Fitting a minibinder to a rubrerythrin domain

How can a small protein cover exposed hydrophobic side chains while accommodating the charges around them? That is the problem posed by this largely helical site on a rubrerythrin diiron-binding domain-containing protein from unclassified Candidatus Omnitrophota.

The target sequence: MNIFDYAMQIEKEGEALYQSFAKDSPQKGLATIFTGLAEQEHKHYKTFKKMKYSEGTESIDTPFLDNVKSIFTEWKKEKHKFKFKISQADLYRKALDIEQKSIDLYMEKSKEVDSDKQRQIFKKIANEEKSHYEIMENIIEFITKPERWVEHAEFSKIGEEY

The starting 79-residue binder: MDFDIEALEKEIEKAFKEGKGDPKKLEEVEKEIFSKLREYLKQFKSSGSMSDEERDEFKNLAFLYIFAAFKLKLLRKNQ

The predicted pose of the binder on its target:
Amino acid sequence: MNIFDYAMQIEKEGEALYQSFAKDSPQKGLATIFTGLAEQEHKHYKTFKKMKYSEGTESIDTPFLDNVKSIFTEWKKEKHKFKFKISQADLYRKALDIEQKSIDLYMEKSKEVDSDKQRQIFKKIANEEKSHYEIMENIIEFITKPERWVEHAEFSKIGEEY
Amino acid sequence: MDFDIEALEKEIEKAFKEGKGDPKKLEEVEKEIFSKLREYLKQFKSSGSMSDEERDEFKNLAFLYIFAAFKLKLLRKNQ
Repeated sequence: MNIFDYAMQIEKEGEALYQSFAKDSPQKGLATIFTGLAEQEHKHYKTFKKMKYSEGTESIDTPFLDNVKSIFTEWKKEKHKFKFKISQADLYRKALDIEQKSIDLYMEKSKEVDSDKQRQIFKKIANEEKSHYEIMENIIEFITKPERWVEHAEFSKIGEEY
Repeated sequence: MDFDIEALEKEIEKAFKEGKGDPKKLEEVEKEIFSKLREYLKQFKSSGSMSDEERDEFKNLAFLYIFAAFKLKLLRKNQ
């Protein structure tokens, strides 16, 4: 499995993760966020697919890369195991771990590839995954500490009206 | 004061698509959502209570504000 097959697999699993979160969310606004994140992951999948076919097709190594599959396999096991004892916020924190690992991978690969085009695409997608990390942090903060989230979202002007 | 959450979601998406090269429309939608959140919080401080329906609407507006901010960030990065 070459780097683009690996990246495509990461993005497909991320899309499935956020689709699952959207399906399980009772809040329309929250489901909207997860649907949007899933769409962004699908866009990244298509981008890596185009890179794979435009950069070469005959030298694709098919050896299975074990790290990404094990990450999503462990997430699926933890989700099943956690349904009895884990808060929704803790489940979403697992998504932060996965996002951080993808950010680190894509930034590392951006330093390893020889093509400027590939380098800039890896950097761009890594920066977009950082935005996913930030939005997940916002969600977790709101559901666990809504009063603190209000303060950080610049609701400080509300006190001036009272 | 009720707002159609689906209509507002569609407004965010429309403003995102139309905001290619100029994010002003999406910025206006984000500001509108923030204004509604302020109205809800002001109402809660004055009445001291919130129905379950009002609480759900506040939560949905807060998530849509987060969603609009995310979309605006994507627009600005593509500029």

All structures and outcomes here are computed predictions, with no experiment behind them. Each round alters the template, the best design so far, and substitutions are always in the binder.

What happens with glutamate 9 to aspartate, lysine 45 to leucine and phenylalanine 70 to serine? Glu9 hydrogen-bonds to target Thr32, Lys45 has no steady partner, and Phe70 rests on target Leu37, His132 and Ile135.

Result: the variant scores below the template and is dropped. No reliable pose emerges, so lost hydrophobic cover at 70 is only one possible cause.

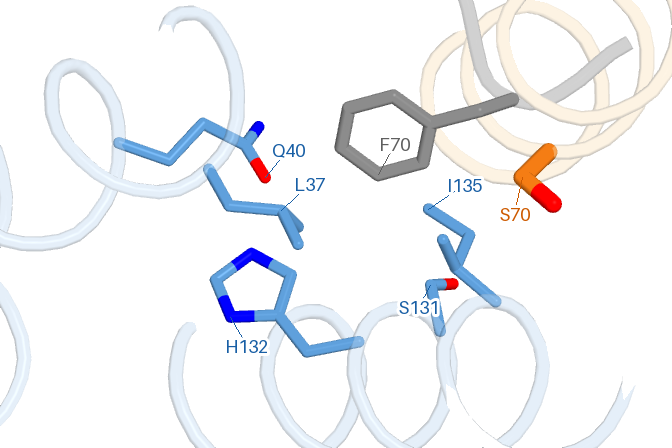
Phenylalanine 70 to serine near target Leu37, His132 and Ile135, with the old side chain gray, the new orange and the target blue. Dashes in these pictures mark polar contacts in a single prediction; the description keeps to bonds found in a majority of the models.

What about glutamate 30 to lysine with phenylalanine 34 to leucine? Glu30 makes no lasting contact, while Phe34 lies against target Ala153 and Glu154.

Result: the pair is predicted to be helpful and enters the template. Lys30 grazes target Gly159, Leu34 meets target Glu154, and binder Lys45 gains a salt bridge to target Glu147. Reversing the charge may suit this acidic stretch.

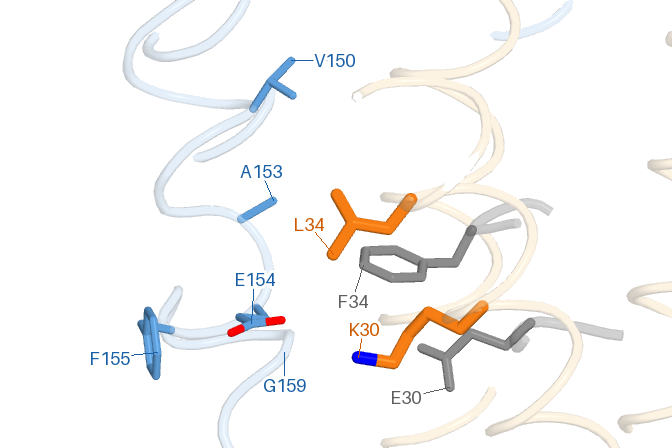
Glutamate 30 to lysine and phenylalanine 34 to leucine, near target Ala153, Glu154 and Gly159.

How do alanine 62 to isoleucine and phenylalanine 70 to valine fare? Ala62 touches target Phe142 and Trp149, and Phe70 covers target Leu37 and Ile135.

Result: a weaker binder is expected, and the template stays. Ile62 keeps the same partners, but Val70 loses target Leu37 and the binder shifts. Crowding at 62 or shorter reach at 70 could be responsible.

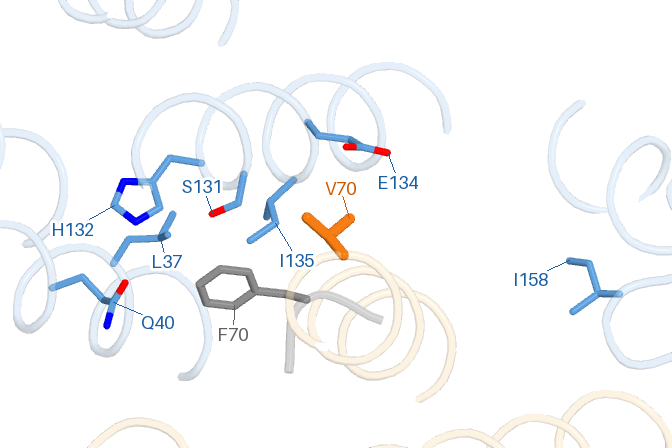
Phenylalanine 70 to valine, among target Leu37, Ser131, Glu134 and Ile135.

What follows from lysine 73 to methionine and lysine 77 to asparagine? Lys73 forms a salt bridge with target Glu134, and Lys77 sits near target Lys124.

Result: this design scores above the template and replaces it. Met73 spreads across target Ser131, Glu134, Ile135, Ile158 and Gly159, while Asn77 meets target Glu128. Broader packing and relief of charge repulsion plausibly outweigh the lost salt bridges at binder positions 73 and 45.

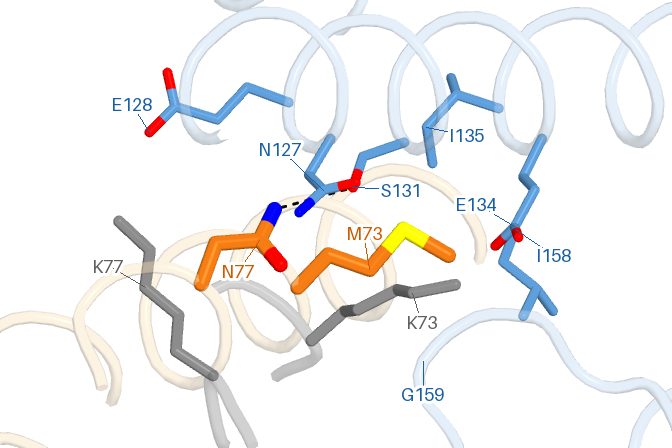
Lysine 73 to methionine and lysine 77 to asparagine, near target Glu128, Glu134, Ile135 and Ile158.

Where do isoleucine 66 to phenylalanine and alanine 69 to lysine lead? Ile66 nestles among target Ile33, Ile135, Asn138, Ile139 and Trp149, and Ala69 touches target Ile158.

Result: the pair is predicted to be very harmful and is discarded. The binder moves, Phe66 contacts target Phe142 and Trp149, and Lys69 finds no partner. The larger side chains probably cannot fit where the old ones sat.

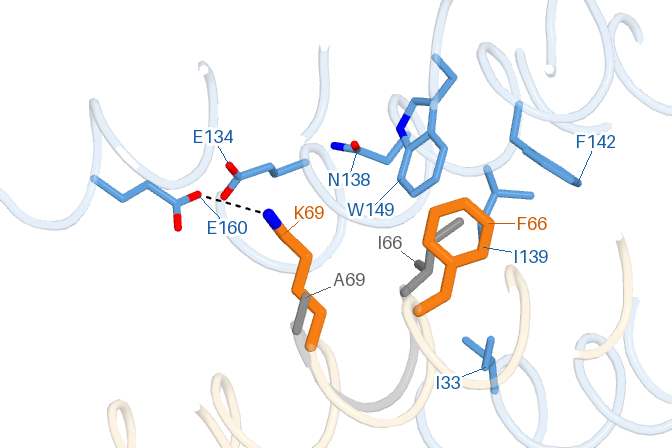
Isoleucine 66 to phenylalanine and alanine 69 to lysine, near target Ile33, Ile139, Phe142 and Trp149.

What of phenylalanine 44 to lysine, alanine 62 to glycine and leucine 72 to isoleucine? Phe44 brushes target Glu147, Ala62 rests on target Phe142 and Trp149, and Leu72 meets target Gly159.

Result: a stronger binder is expected, and all three are kept. Lys44 makes a salt bridge to target Glu147, Gly62 only skims the two rings, and Ile72 loses contact. The charge pair may help, as may the extra room at 62.

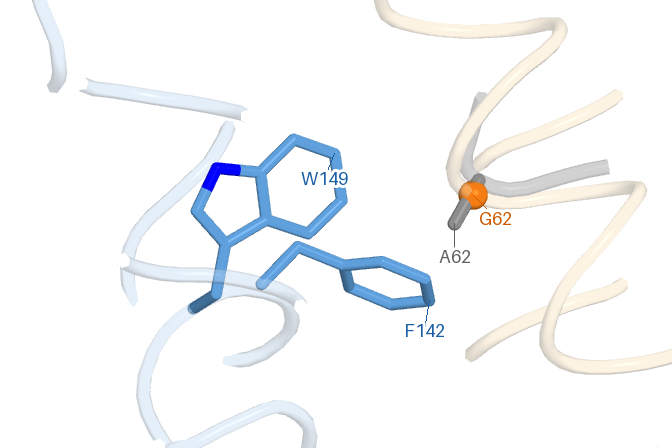
Alanine 62 to glycine, beside target Phe142 and Trp149.

How does the interface take lysine 44 to arginine, phenylalanine 58 to methionine and glycine 62 to methionine? Lys44 pairs with target Glu147, Phe58 covers target Phe142, Pro146 and Val150, and Gly62 lies lightly against the target's rings.

Result: the variant scores far below the template, which stands. In a shifted pose, Met62 takes over Phe58's former partners, while Met58 and Arg44 lose contact. Bulk at 62 may wedge the helix away.

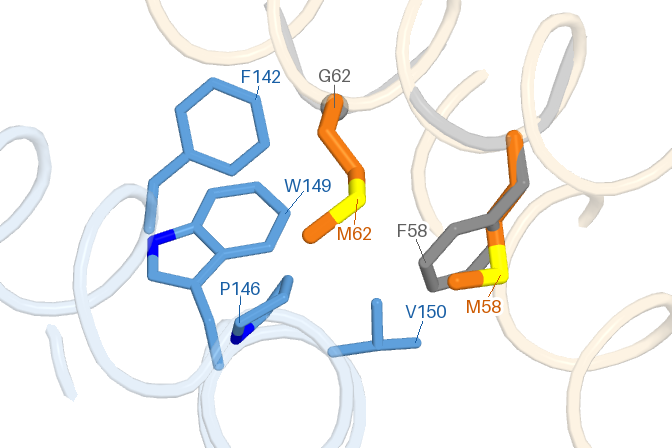
Phenylalanine 58 and glycine 62 to methionine, superimposed near target Phe142, Pro146, Trp149 and Val150.

What comes of phenylalanine 67 to tyrosine and phenylalanine 70 to methionine? Phe67 lies on target Thr32 and Ile33, and Phe70 on target Gly36, Leu37, Gln40 and Ile135.

Result: the pair is predicted to be harmless but no real gain, so it is not adopted. Tyr67 keeps its partners, and Met70 still spans target Leu37 and Ile135. Considering serine and valine too, position 70 seems to need a long hydrophobic side chain.

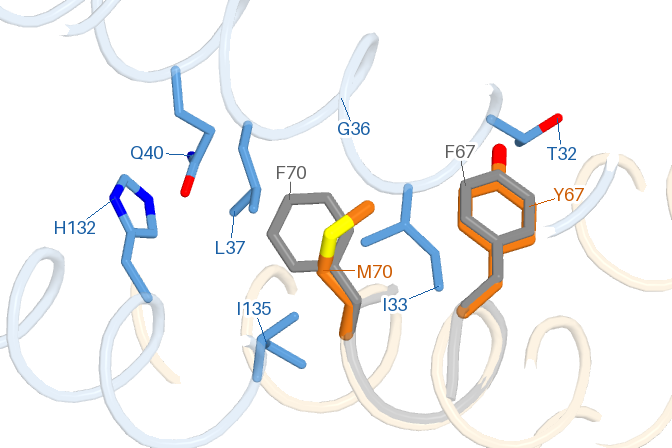
Phenylalanine 67 to tyrosine and phenylalanine 70 to methionine, near target Thr32, Ile33, Leu37 and Ile135.

What do lysine 30 to glutamate and leucine 64 to phenylalanine do? Lys30 skims target Ile158 and Glu160, and Leu64 touches target Gly29.

Result: a much weaker binder is expected, and neither is retained. Glu30 has no partner, and the binder relocates, with Phe64 on target Phe72 and Trp75. Repulsion from the acidic loop, or a ring that favors another surface, could explain the move.

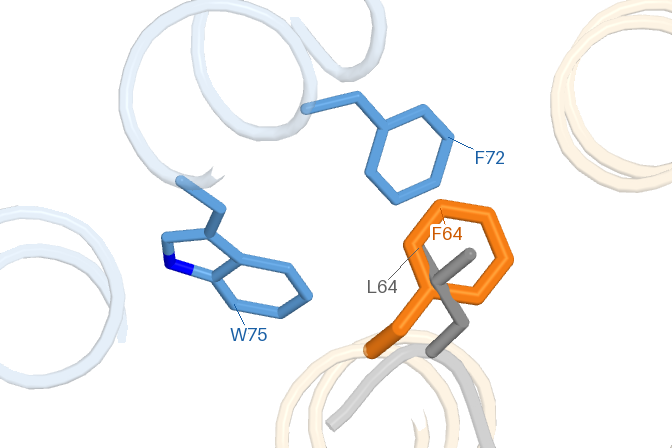
Leucine 64 to phenylalanine, superimposed near target Phe72 and Trp75.

And leucine 37 to tyrosine with phenylalanine 63 to threonine? Binder Leu37 touches target Val150, while Phe63 sits among target Gln27, Gly29, Leu30, Ile33, Phe142 and Ile143.

Result: these are predicted to be very harmful and are set aside. Tyr37 adds target Trp149, but Thr63 loses target Ile33 and Ile143, and the pose changes. A small polar residue probably leaves this hydrophobic hollow underfilled.

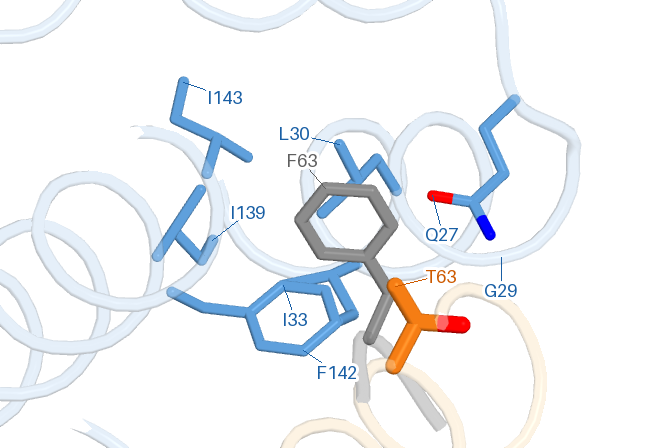
Phenylalanine 63 to threonine, among target Leu30, Ile33, Phe142 and Ile143.

How about leucine 37 to alanine and leucine 41 to phenylalanine? Both binder leucines touch target Val150, and Leu41 also meets target Glu147.

Result: the design scores far below the template and goes no further. Ala37 loses contact, and although Phe41 keeps its partners, binder Lys44 loses its salt bridge. Alanine may be too short, or the ring may disturb the neighboring charge pair.

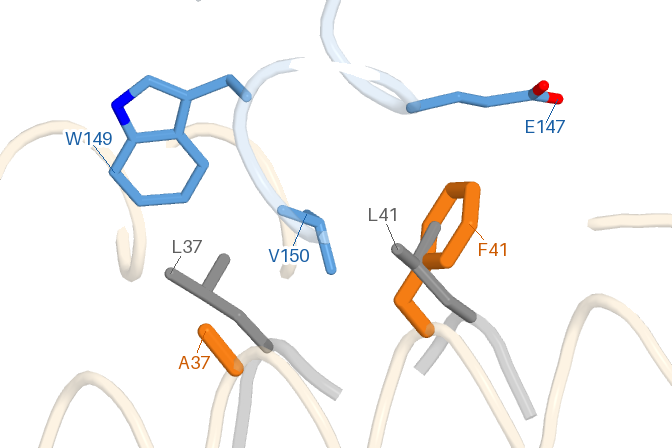
Leucine 37 to alanine and leucine 41 to phenylalanine, near target Glu147, Trp149 and Val150.

What is the effect of arginine 38 to isoleucine and leucine 41 to tyrosine? Arg38 forms a salt bridge with target Glu154, and Leu41 lies against target Glu147 and Val150.

Result: a weaker binder is expected, so the template holds. Ile38 still touches target Glu154, and Tyr41 adds a hydrogen bond to target Glu151. That apparently cannot repay the salt bridges lost at binder positions 38 and 44.

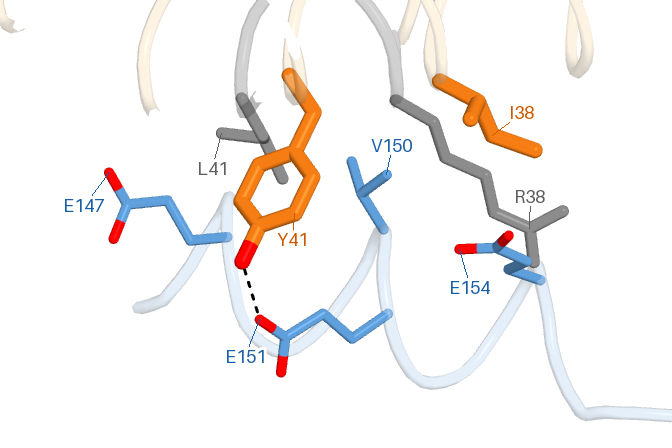
Arginine 38 to isoleucine and leucine 41 to tyrosine, near target Glu147, Glu151 and Glu154.

What happens with glycine 62 to isoleucine, phenylalanine 63 to methionine and methionine 73 to asparagine? Gly62 grazes target Phe142 and Trp149, Phe63 occupies the hollow beside target Ile33, and Met73 covers target Ser131, Glu134 and Ile135.

Result: the trio scores far below the template and is rejected. Without a dependable pose, contacts cannot explain why, though every enlargement at 62 has accompanied a decline.

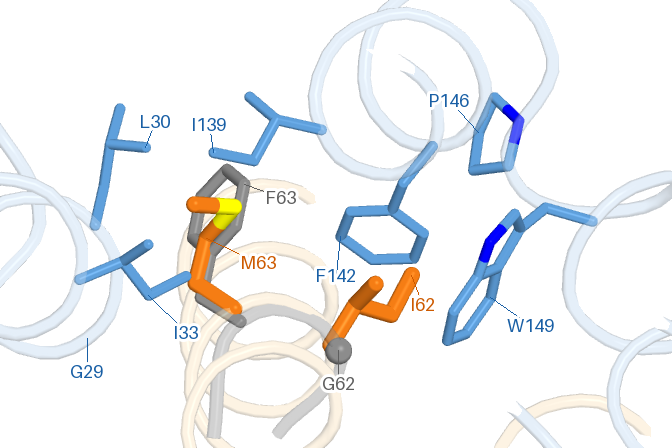
Glycine 62 to isoleucine and phenylalanine 63 to methionine, superimposed near target Ile33, Phe142 and Trp149.

Where do lysine 31 to tyrosine and lysine 59 to valine take the design? Lys31 has no regular partner, and Lys59 leans on target Gln27.

Result: the substitutions are predicted to be very harmful and are left behind. The binder shifts, with Tyr31 hydrogen-bonding to the backbone of target Gly159 and Val59 meeting target Phe82. Valine's poor fit in helices may contribute, but the contacts leave the cause open.

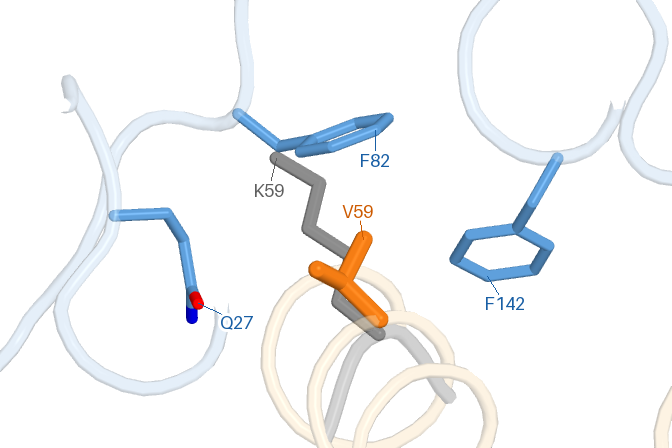
Lysine 59 to valine, superimposed near target Gln27, Phe82 and Phe142.

What about lysine 59 to tyrosine and leucine 74 to glutamine? Lys59 touches target Gln27, and Leu74 touches target Gln40.

Result: a stronger binder is expected, and both join the template. Tyr59 settles on target Phe142 and Pro146, Gln74 only brushes target Gln40, and binder Arg76 gains a hydrogen bond to the backbone of target Gly159. The ring plausibly extends the hydrophobic cover, though its contribution is not isolated.

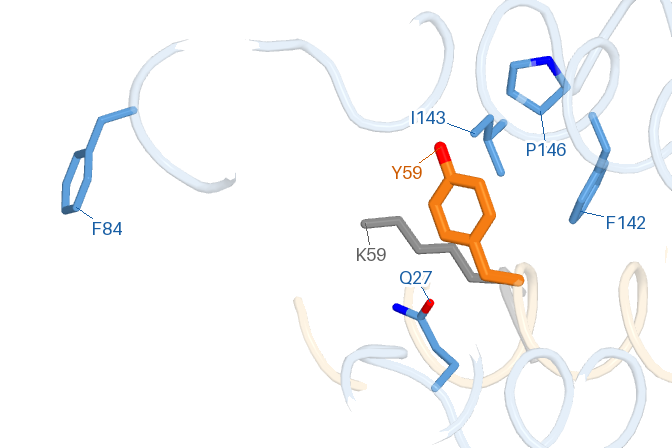
Lysine 59 to tyrosine, near target Gln27, Phe142 and Pro146.

This is the best design overall, scoring far above the start with a confidently predicted interface: MDFDIEALEKEIEKAFKEGKGDPKKLEEVKKEILSKLREYLKQKKSSGSMSDEERDEFYNLGFLYIFAAFKIMQLRNNQ

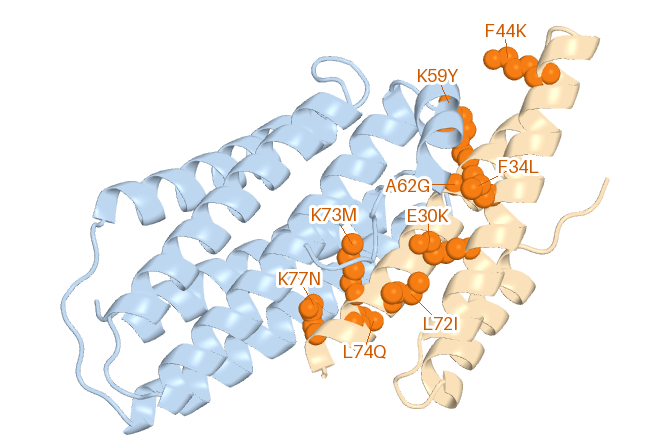
The final complex, with the target pale blue, the binder pale orange and substituted side chains as orange spheres.

So what does this target want? Since substitutions came in groups, individual preferences remain inferences. The predictions favor a hydrophobic face on the binder's third helix: aromatic rings at 58, 59, 63 and 67, compact isoleucine at 66, and long nonpolar side chains at 70 and 73. These cover the target surface around Ile33, Ile135, Phe142 and Trp149, with small residues at binder positions 62 and 69 leaving room for a close fit.

Along the binder's second helix, they favor leucines at 37 and 41 against target Val150, and positive charges at 30, 38 and 44 facing the acidic rim. Binder Glu9 keeps its hydrogen bond to target Thr32, and neutral Asn77 suits the neighborhood of target Lys124. In the binder, the predictions argue against bulk at 62, 66 or 69, rings at 41 or 64, short side chains at 63 or 70, and a negative charge at 30.